Substitutions in a nanobody against a DUF86 protein

The target was a DUF86 domain-containing protein from Candidatus Hakubella thermalkaliphila, possibly one domain of it: MAIDSQVVKARLRRLEKCLKKLTALAATKYEDFAADENLQDRAERNFQIAIECCLDIGTHIIAALNLGDILAYADVFRILGEKEILPRDFAEKIEKMAGFRNVLVHDYLEIDTKKVHHYLQQVDDFRKFAGHVLDFLEKRGEI

The starting binder was a 113-residue nanobody: QVQLQESGGGLVQAGGSLRLSCAASGNIFRHFGMGWYRQAPGKEREFVAAIDTDGDTEYADSVKGRFTISRDNAKNTVYLQMNSLKPEDTAVYYCASILGIYWGQGTQVTVSS

The predicted pose of the binder on its target:
Amino acid sequence: MAIDSQVVKARLRRLEKCLKKLTALAATKYEDFAADENLQDRAERNFQIAIECCLDIGTHIIAALNLGDILAYADVFRILGEKEILPRDFAEKIEKMAGFRNVLVHDYLEIDTKKVHHYLQQVDDFRKFAGHVLDFLEKRGEI
Amino acid sequence: QVQLQESGGGLVQAGGSLRLSCAASGNIFRHFGMGWYRQAPGKEREFVAAIDTDGDTEYADSVKGRFTISRDNAKNTVYLQMNSLKPEDTAVYYCASILGIYWGQGTQVTVSS
Repeated sequence: MAIDSQVVKARLRRLEKCLKKLTALAATKYEDFAADENLQDRAERNFQIAIECCLDIGTHIIAALNLGDILAYADVFRILGEKEILPRDFAEKIEKMAGFRNVLVHDYLEIDTKKVHHYLQQVDDFRKFAGHVLDFLEKRGEI
Repeated sequence: QVQLQESGGGLVQAGGSLRLSCAASGNIFRHFGMGWYRQAPGKEREFVAAIDTDGDTEYADSVKGRFTISRDNAKNTVYLQMNSLKPEDTAVYYCASILGIYWGQGTQVTVSS
């Protein structure tokens, strides 16, 4: 089974578009963010898509290289950390974002605007994820 | 190895022009946006210009009308044409790509009055 670089590139391009929007939203003061449901909706949607891009890339790598079984979204980042595709401490950090995605998808009434704005200040973690994936693929000659 | 290499910097008088180039090694760069940033001594790095894969461009307000970004995918190269240069344009100019993950080493642009 081989990694399909087009699958990875497509998700990275989508992630790039999301990060542009999230970076602009991150510049918003919390008071303005909390007062504007349009800003909140855009942040939540683009966060969900960004997390899904990371999960899709991770799932593809795990499946293509037969690195383990995925039973829940958190398993993706755990396995990538165990296989040293991501640093272990970074894998633990970004795993929390998988949990946050579950709130965005399943618990709409429980969405905490402060937590959304908190994660907006950490959008660089998506860049770090992409960087580790690209480094891994480059070392394998896959990109 | 995936790498970005800037060239074309130098010393120029105010009102003059320079053309910066950023050569990318690797096929992946043509699938992503490319951009230019600059950093003056004692200041934070700032956005200058970007061009996406569709050729759509974006510019910082301070350079609109004076700077033009373009790309040549066959040569894996992005360009920054800088016209009507001012002393405040003096900075190290950096090329960046792929979510801001890859950066060049920078090229010095110095604009004398």

The site lay on target helices and combined charged residues (Arg13, Glu16, Lys17, Lys20, Lys21, Arg42, Arg127) with uncharged ones (Leu12, Leu15, Leu19, Thr23, Ala24, Ala130, Gly131, Leu134). Numbering is sequential along each chain and follows no antibody scheme. All structures were computed, and every effect came from comparing predicted interfaces, with nothing measured.

Each trial was compared with the baseline, the best design up to that point. Substitutions always refer to the binder, whose three variable loops are CDR1, CDR2 and CDR3. The starting design had no reliable placement on the target.

Trial 1. I28Y in CDR1, E58W in CDR2 and L99R in CDR3 introduced two aromatic rings and a positive charge, at positions with no assignable contacts. As modeled, the combination appeared to impair binding. The variant's placement was also uncertain, so no contact could explain the decline, and the baseline stayed.

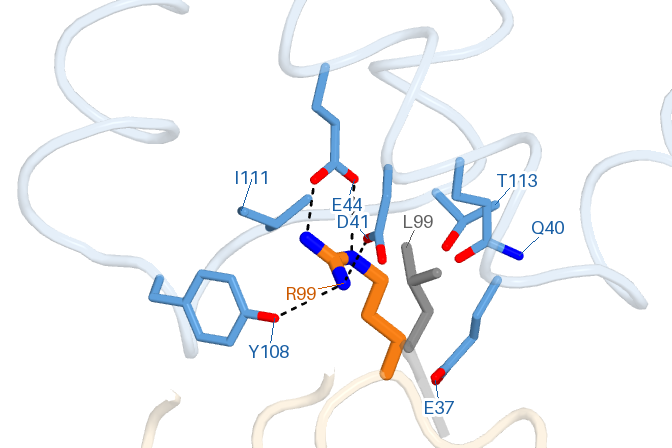
L99R near target Gln40, Asp41 and Glu44, with the old binder laid onto the new pose, the old side chain gray, the new one orange and target residues blue. Dashes in these pictures mark polar contacts in a single prediction; the text goes by what most predictions agree on, which may be fewer bonds.

Trial 2. F32I in CDR1, with I98V and L99F in CDR3, reshaped three hydrophobic side chains whose partners were unknown. With these substitutions, the binder likely ranked below the baseline. It still had no dependable orientation, which left the cause open, and the changes were dropped.

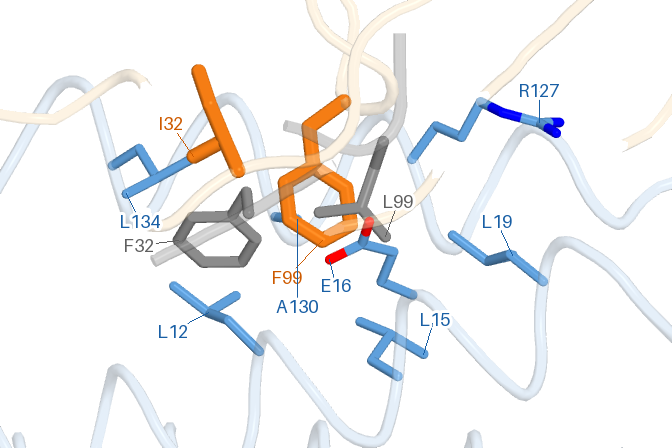
L99F and F32I near target Leu12, Leu15, Glu16 and Leu19.

Trial 3. F32Y added a hydroxyl in CDR1, G55S added a small polar side chain in CDR2, and I101L moved a side-chain branch in CDR3. None of the old residues had defined contacts. Here the substitutions raised predicted binding greatly, and all three entered the baseline. The binder now settled into a credible pose. Its Leu101 packed against target Leu134, Tyr32 grazed target Glu16, and Ser55 made no lasting contact. Leucine plausibly suited its hydrophobic partner, but the gain belonged to the set as a whole.

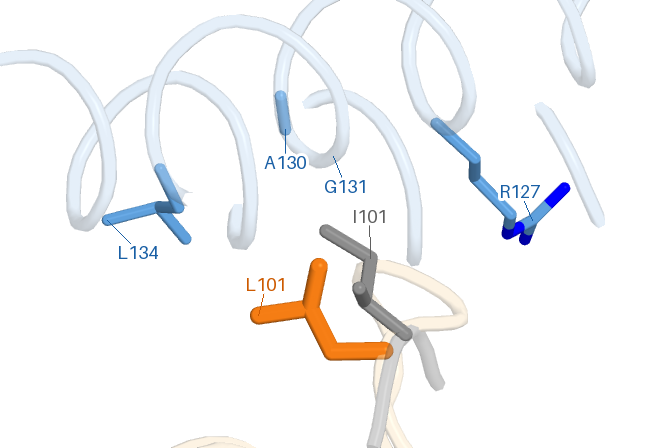
I101L near target Arg127, Ala130, Gly131 and Leu134.

Trial 4. The binder was altered by F29I, replacing a CDR1 ring that had no consistent contact with the target. Its modeled grip was thereby tightened, and Ile29 was carried forward. The isoleucine made no consistent contact either, so the interface offered no direct explanation. An effect on the shape of the loop was one possibility.

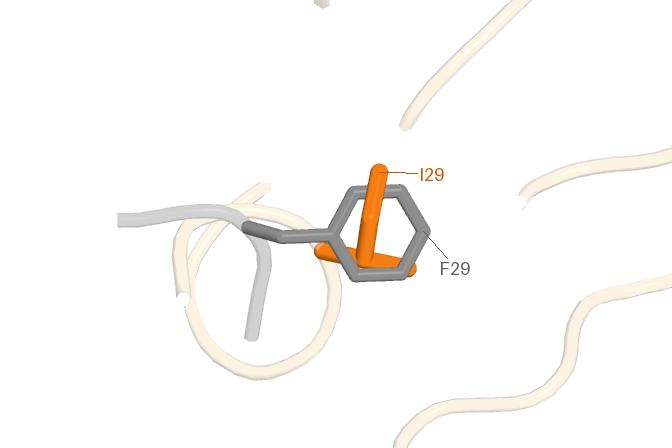
F29I, with no target residue close enough to be drawn.

Trial 5. D52G in CDR2 was combined with L99M and G100A in CDR3. Binder Asp52 had formed salt bridges with target Lys17 and Lys20 and packed against Lys20. Binder Leu99 had rested on target Leu15 and Glu16, while Gly100 brushed Arg127. Adding these substitutions was expected to make binding far weaker, and they were discarded. The variant lost its defined pose. Removing an acid from between two lysines was a plausible cause, though either CDR3 change could have contributed.

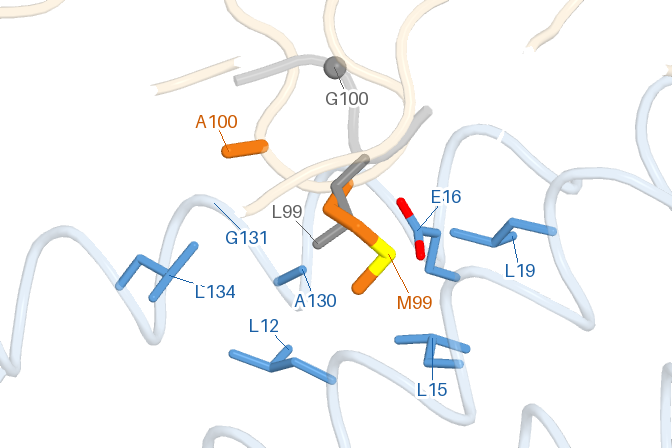
L99M and G100A near target Leu15, Glu16, Ala130 and Leu134.

Trial 6. Y32I, D54Y and L99V changed one residue in each loop. Binder Tyr32 had lightly touched target Glu16, Asp54 had formed a salt bridge with Lys17, and Leu99 had packed against Leu15 and Glu16. In the model, the trio appeared to impair binding severely, so the baseline was unchanged. No trustworthy pose remained. Tyrosine could not replace the charge of Asp54, and the shorter valine may have fallen short of the target, but these effects could not be separated.

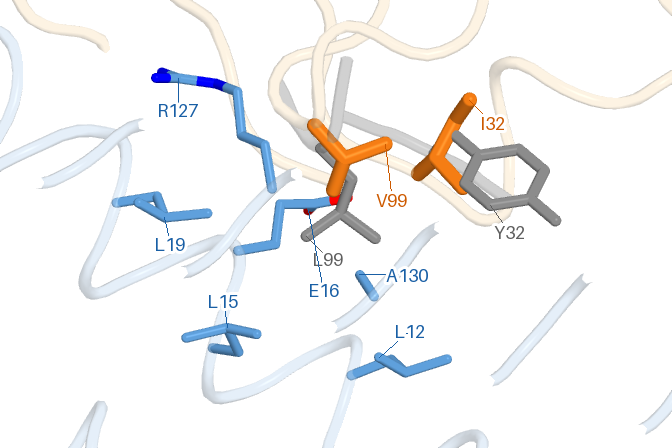
L99V and Y32I near target Leu15, Glu16 and Leu19, with the variant laid onto the earlier design's pose.

Trial 7. G33D in CDR1 came with D52E and T57G in CDR2. Binder Gly33 had hydrogen-bonded through its backbone to target Glu16, Asp52 had bridged Lys17 and Lys20, and Thr57 had grazed Lys20. The resulting binder likely ranked far below the baseline and was set aside. Its position on the target became uncertain. Asp33 may have been repelled by Glu16, and Glu52, although still acidic, may have been too long for the geometry that aspartate fitted.

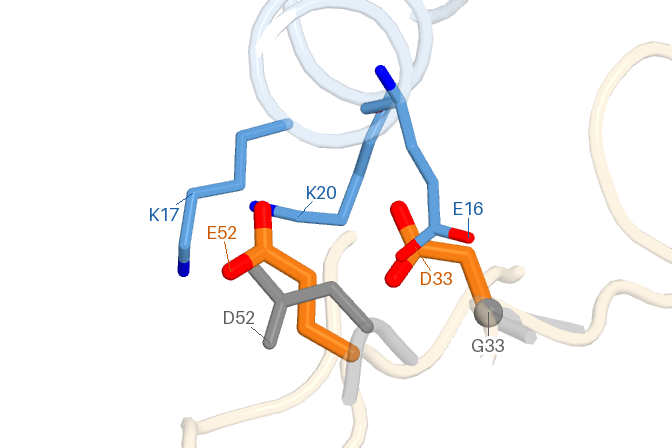
D52E and G33D near target Glu16, Lys17 and Lys20, with the variant laid onto the earlier design's pose.

Trial 8. T53I made a CDR2 residue more hydrophobic, while L99N made a CDR3 residue polar. Binder Thr53 had lain at the edge of target Arg13 and Glu16, and Leu99 had packed on Leu15 and Glu16. Here the pair lowered predicted binding sharply and was not kept. The binder could no longer be placed with confidence. Each change arguably mismatched its surroundings, putting a nonpolar group beside charges and an amide against a leucine.

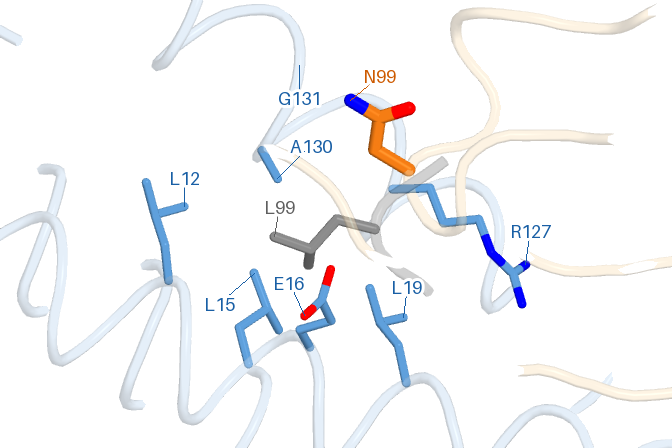
L99N near target Leu12, Leu15, Glu16 and Leu19.

Trial 9. Y32F and L101I restored two starting residues. Binder Tyr32 had only skimmed target Glu16, and Leu101 had packed against Leu134. The binder's computed grip was thereby loosened greatly, and the baseline stood. Yet the contacts broadened: Phe32 packed on target Leu12, Arg13 and Glu16, and Ile101 on Ala130, Gly131 and Leu134. Binder Tyr37 also gained a hydrogen bond to target Arg127, and Leu99 reached Ala130. These contacts did not explain the loss, but the reversal suggested that Tyr32, Leu101 or both had mattered in trial 3.

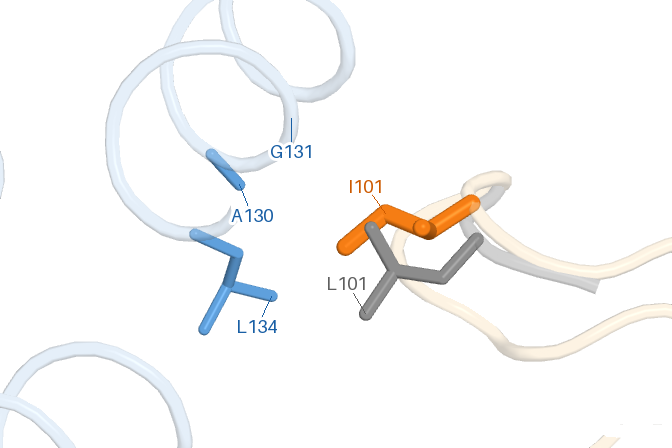
L101I near target Ala130, Gly131 and Leu134.

Trial 10. Y32T exchanged the CDR1 ring that grazed target Glu16 for a small side chain that also bore a hydroxyl. This substitution was expected to make binding essentially no different, and Tyr32 was retained. Threonine touched Glu16 just as lightly, so the ring seemed dispensable. The loss in trial 9 might therefore have reflected a need for Leu101, a preference for a polar residue at position 32, or both.

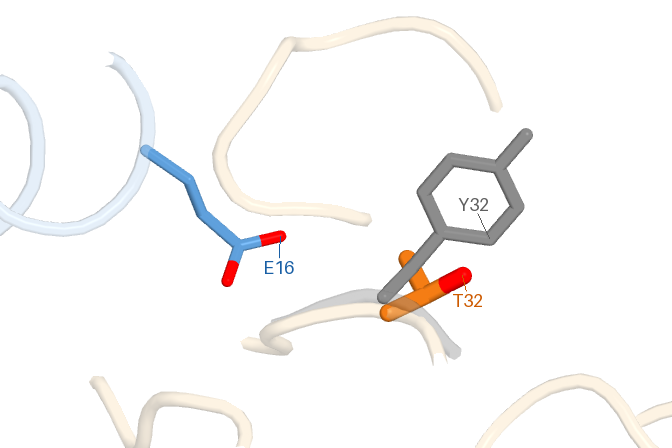
Y32T near target Glu16.

Trial 11. S55D placed a negative charge in CDR2, where the serine had no persistent target contact. As modeled, it appeared to leave binding about the same, and the baseline kept Ser55. The aspartate found no partner either. Although the site was rich in lysine, an extra acid evidently offered little without a positive group to pair with.

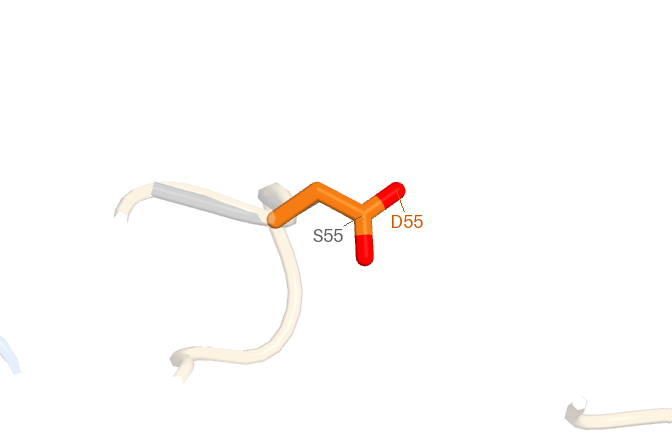
S55D, with no target residue within drawing range.

Trial 12. H31E and M34F introduced an acid and an aromatic ring into CDR1, replacing residues that had no stable contact with the target. With this pair, the binder likely ranked above the baseline, and both substitutions were adopted. Neither new residue engaged the target directly, so contacts did not account for the gain. Glu31 might have complemented the positive site from a distance, or Phe34 might have supported the loop.

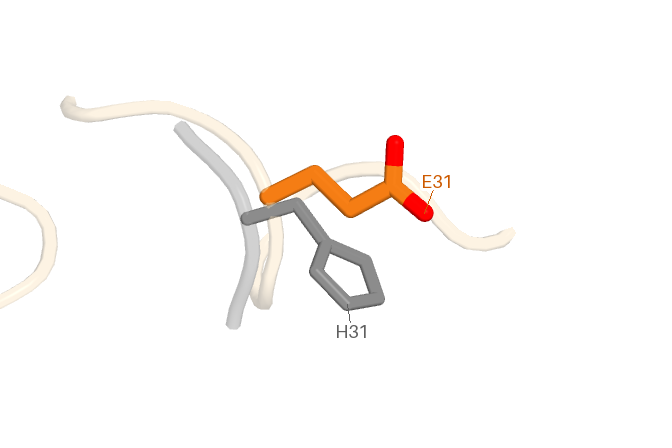
H31E, with no target residue near enough to be shown.

Trial 13. I29L and R30K were conservative CDR1 exchanges, and F34M restored the starting methionine. None of the outgoing residues had held a target contact. Here the substitutions kept predicted binding roughly steady, and the baseline was left as it was. The new residues also stayed clear of the target, while binder Asp54 lost its packing on target Lys17 and Ile98 lost its packing on Leu19. Phe34 thus seemed nonessential, unless the other two changes compensated for its removal.

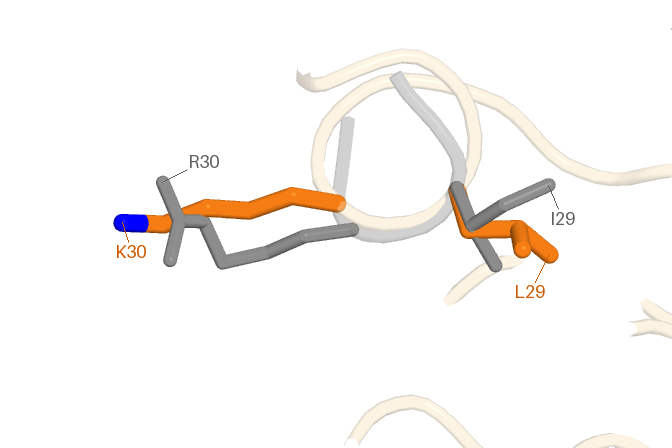
I29L and R30K, with no target residue close enough to be drawn.

Trial 14. The binder was altered by G33N in CDR1 and Y59F in CDR2. The backbone of Gly33 had hydrogen-bonded to target Glu16, and Tyr59 had brushed Ala24. The predicted grip was thereby made much looser, and the pair was dropped. The pose shifted: Asn33 packed on target Arg13 and hydrogen-bonded to its backbone, while Phe59 made no steady contact. Binder Glu31 gained a hydrogen bond to target Gln6, along with packing and a salt bridge to Lys9. However, binder Phe47 left target Thr23 and Ala24, and Asp52 stopped packing on Lys20. A side chain at position 33 may have pushed the binder out of register, although Y59F was not tested alone.

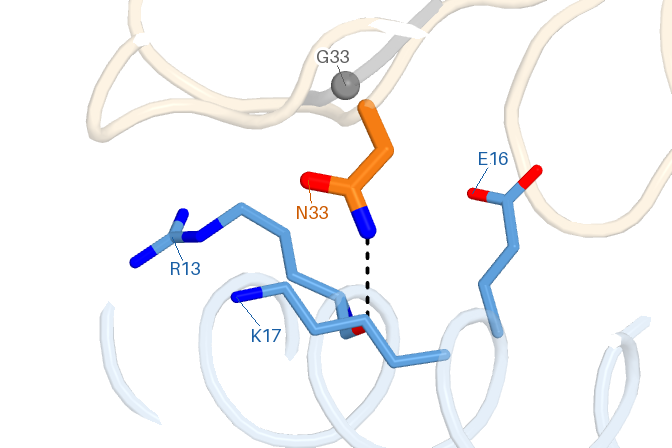
G33N near target Arg13, Glu16 and Lys17, with the old binder laid onto the new pose.

Trial 15. D52Y, on its own, put a large neutral ring in place of the CDR2 acid that paired with target Lys17 and Lys20. Adding it was expected to make binding far weaker, and Asp52 stayed. The variant had no reliable pose. This trial isolated position 52, where tyrosine presumably both removed the charge pairing and crowded the lysines.

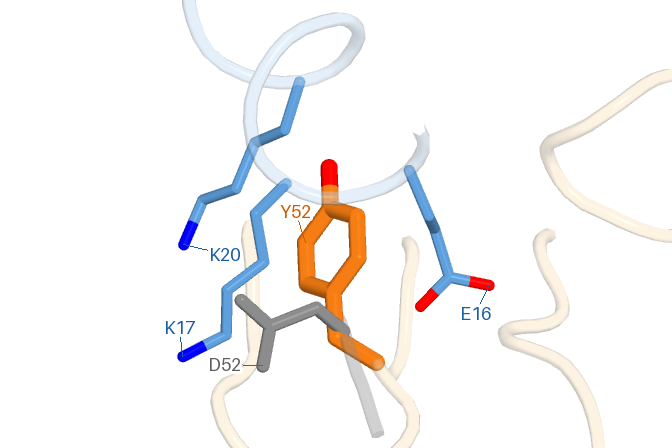
D52Y near target Glu16, Lys17 and Lys20.

Trial 16. D52G and Y59R both fell in CDR2. Binder Asp52 had bridged target Lys17 and Lys20, and Tyr59 had lightly touched Ala24. In the model, the two appeared to impair binding, and neither was kept. A pose survived, with Gly52 grazing target Glu16 and Lys20 and Arg59 making no lasting contact. Binder Asp56 moved its salt bridge from target Lys17 to Lys20, and Glu58 gained packing on Ala24. Binder Thr53 lost its backbone hydrogen bond to Glu16, and Asp54 its packing on Lys17. Glycine may have left room for a neighboring acid to compensate in part, which could explain a milder loss than with tyrosine.

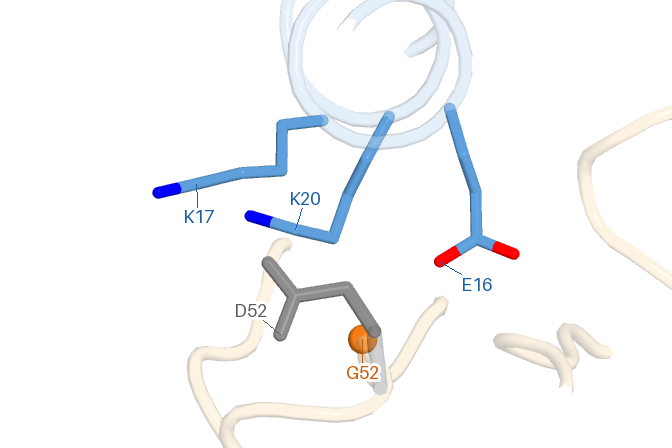
D52G near target Glu16, Lys17 and Lys20.

Trial 17. G33H in CDR1, A50D in CDR2 and I98V in CDR3 changed three contacting residues. Binder Gly33 had hydrogen-bonded to target Glu16, and Ala50 had packed on Lys20. Binder Ile98 had packed on Glu16, Leu19 and Lys20, with a backbone hydrogen bond to Arg127. With these substitutions, the binder likely ranked far below the baseline, which was retained. The pose became indeterminate. Histidine and aspartate may have crowded tight positions, and valine may have reduced packing, but no single cause was isolated.

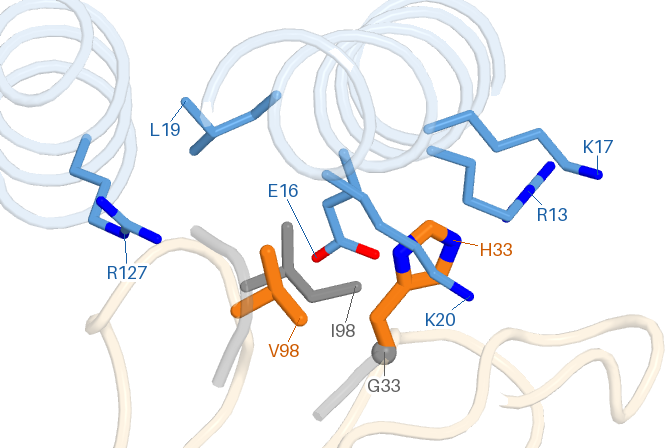
I98V and G33H near target Glu16, Lys17, Leu19, Lys20 and Arg127.

The best design was the one from trial 12, carrying F29I, H31E, F32Y, M34F, G55S and I101L. It had a confidently modeled interface and was predicted to bind far better than the start.

Its sequence was: QVQLQESGGGLVQAGGSLRLSCAASGNIIREYGFGWYRQAPGKEREFVAAIDTDSDTEYADSVKGRFTISRDNAKNTVYLQMNSLKPEDTAVYYCASILGLYWGQGTQVTVSS

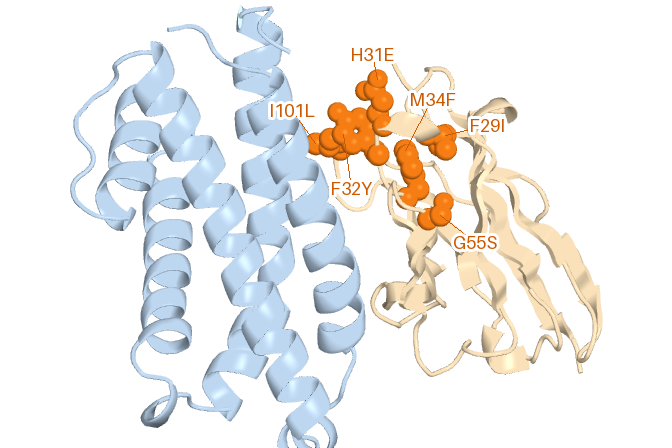
The whole final complex, with the target pale blue, the binder pale orange and the side chains that differ from the start as orange spheres.

The predictions favored a binder that met the target's positive residues with well-placed acids in CDR2. Binder Asp52 paired with target Lys17 and Lys20, Asp54 and Asp56 with Lys17, and Glu58 with Arg42, while also packing on Lys20 and Lys21. Aspartate at 52 had the firmest support, since every variant that replaced it fared worse, including one with no other change.

The predictions also favored aliphatic side chains in CDR3, with Ile98 against target Glu16, Leu19 and Lys20, Leu99 against Leu15 and Glu16, and Leu101 against Leu134. Framework Phe47 covered target Thr23 and Ala24, and the small Ala50 sat against Lys20. The backbones of binder Gly33 and Thr53 hydrogen-bonded to target Glu16. Positions 32 and 55 were more forgiving, and Ile29 and the Glu31 and Phe34 pair helped without direct contact.

The models argued against a bulky or neutral residue at 52, any side chain at 33, replacing Leu99, and restoring Phe32 and Ile101 together, although most of these warnings came from combined substitutions. They favored preserving the existing charge pairs and packing over simply gaining more contacts.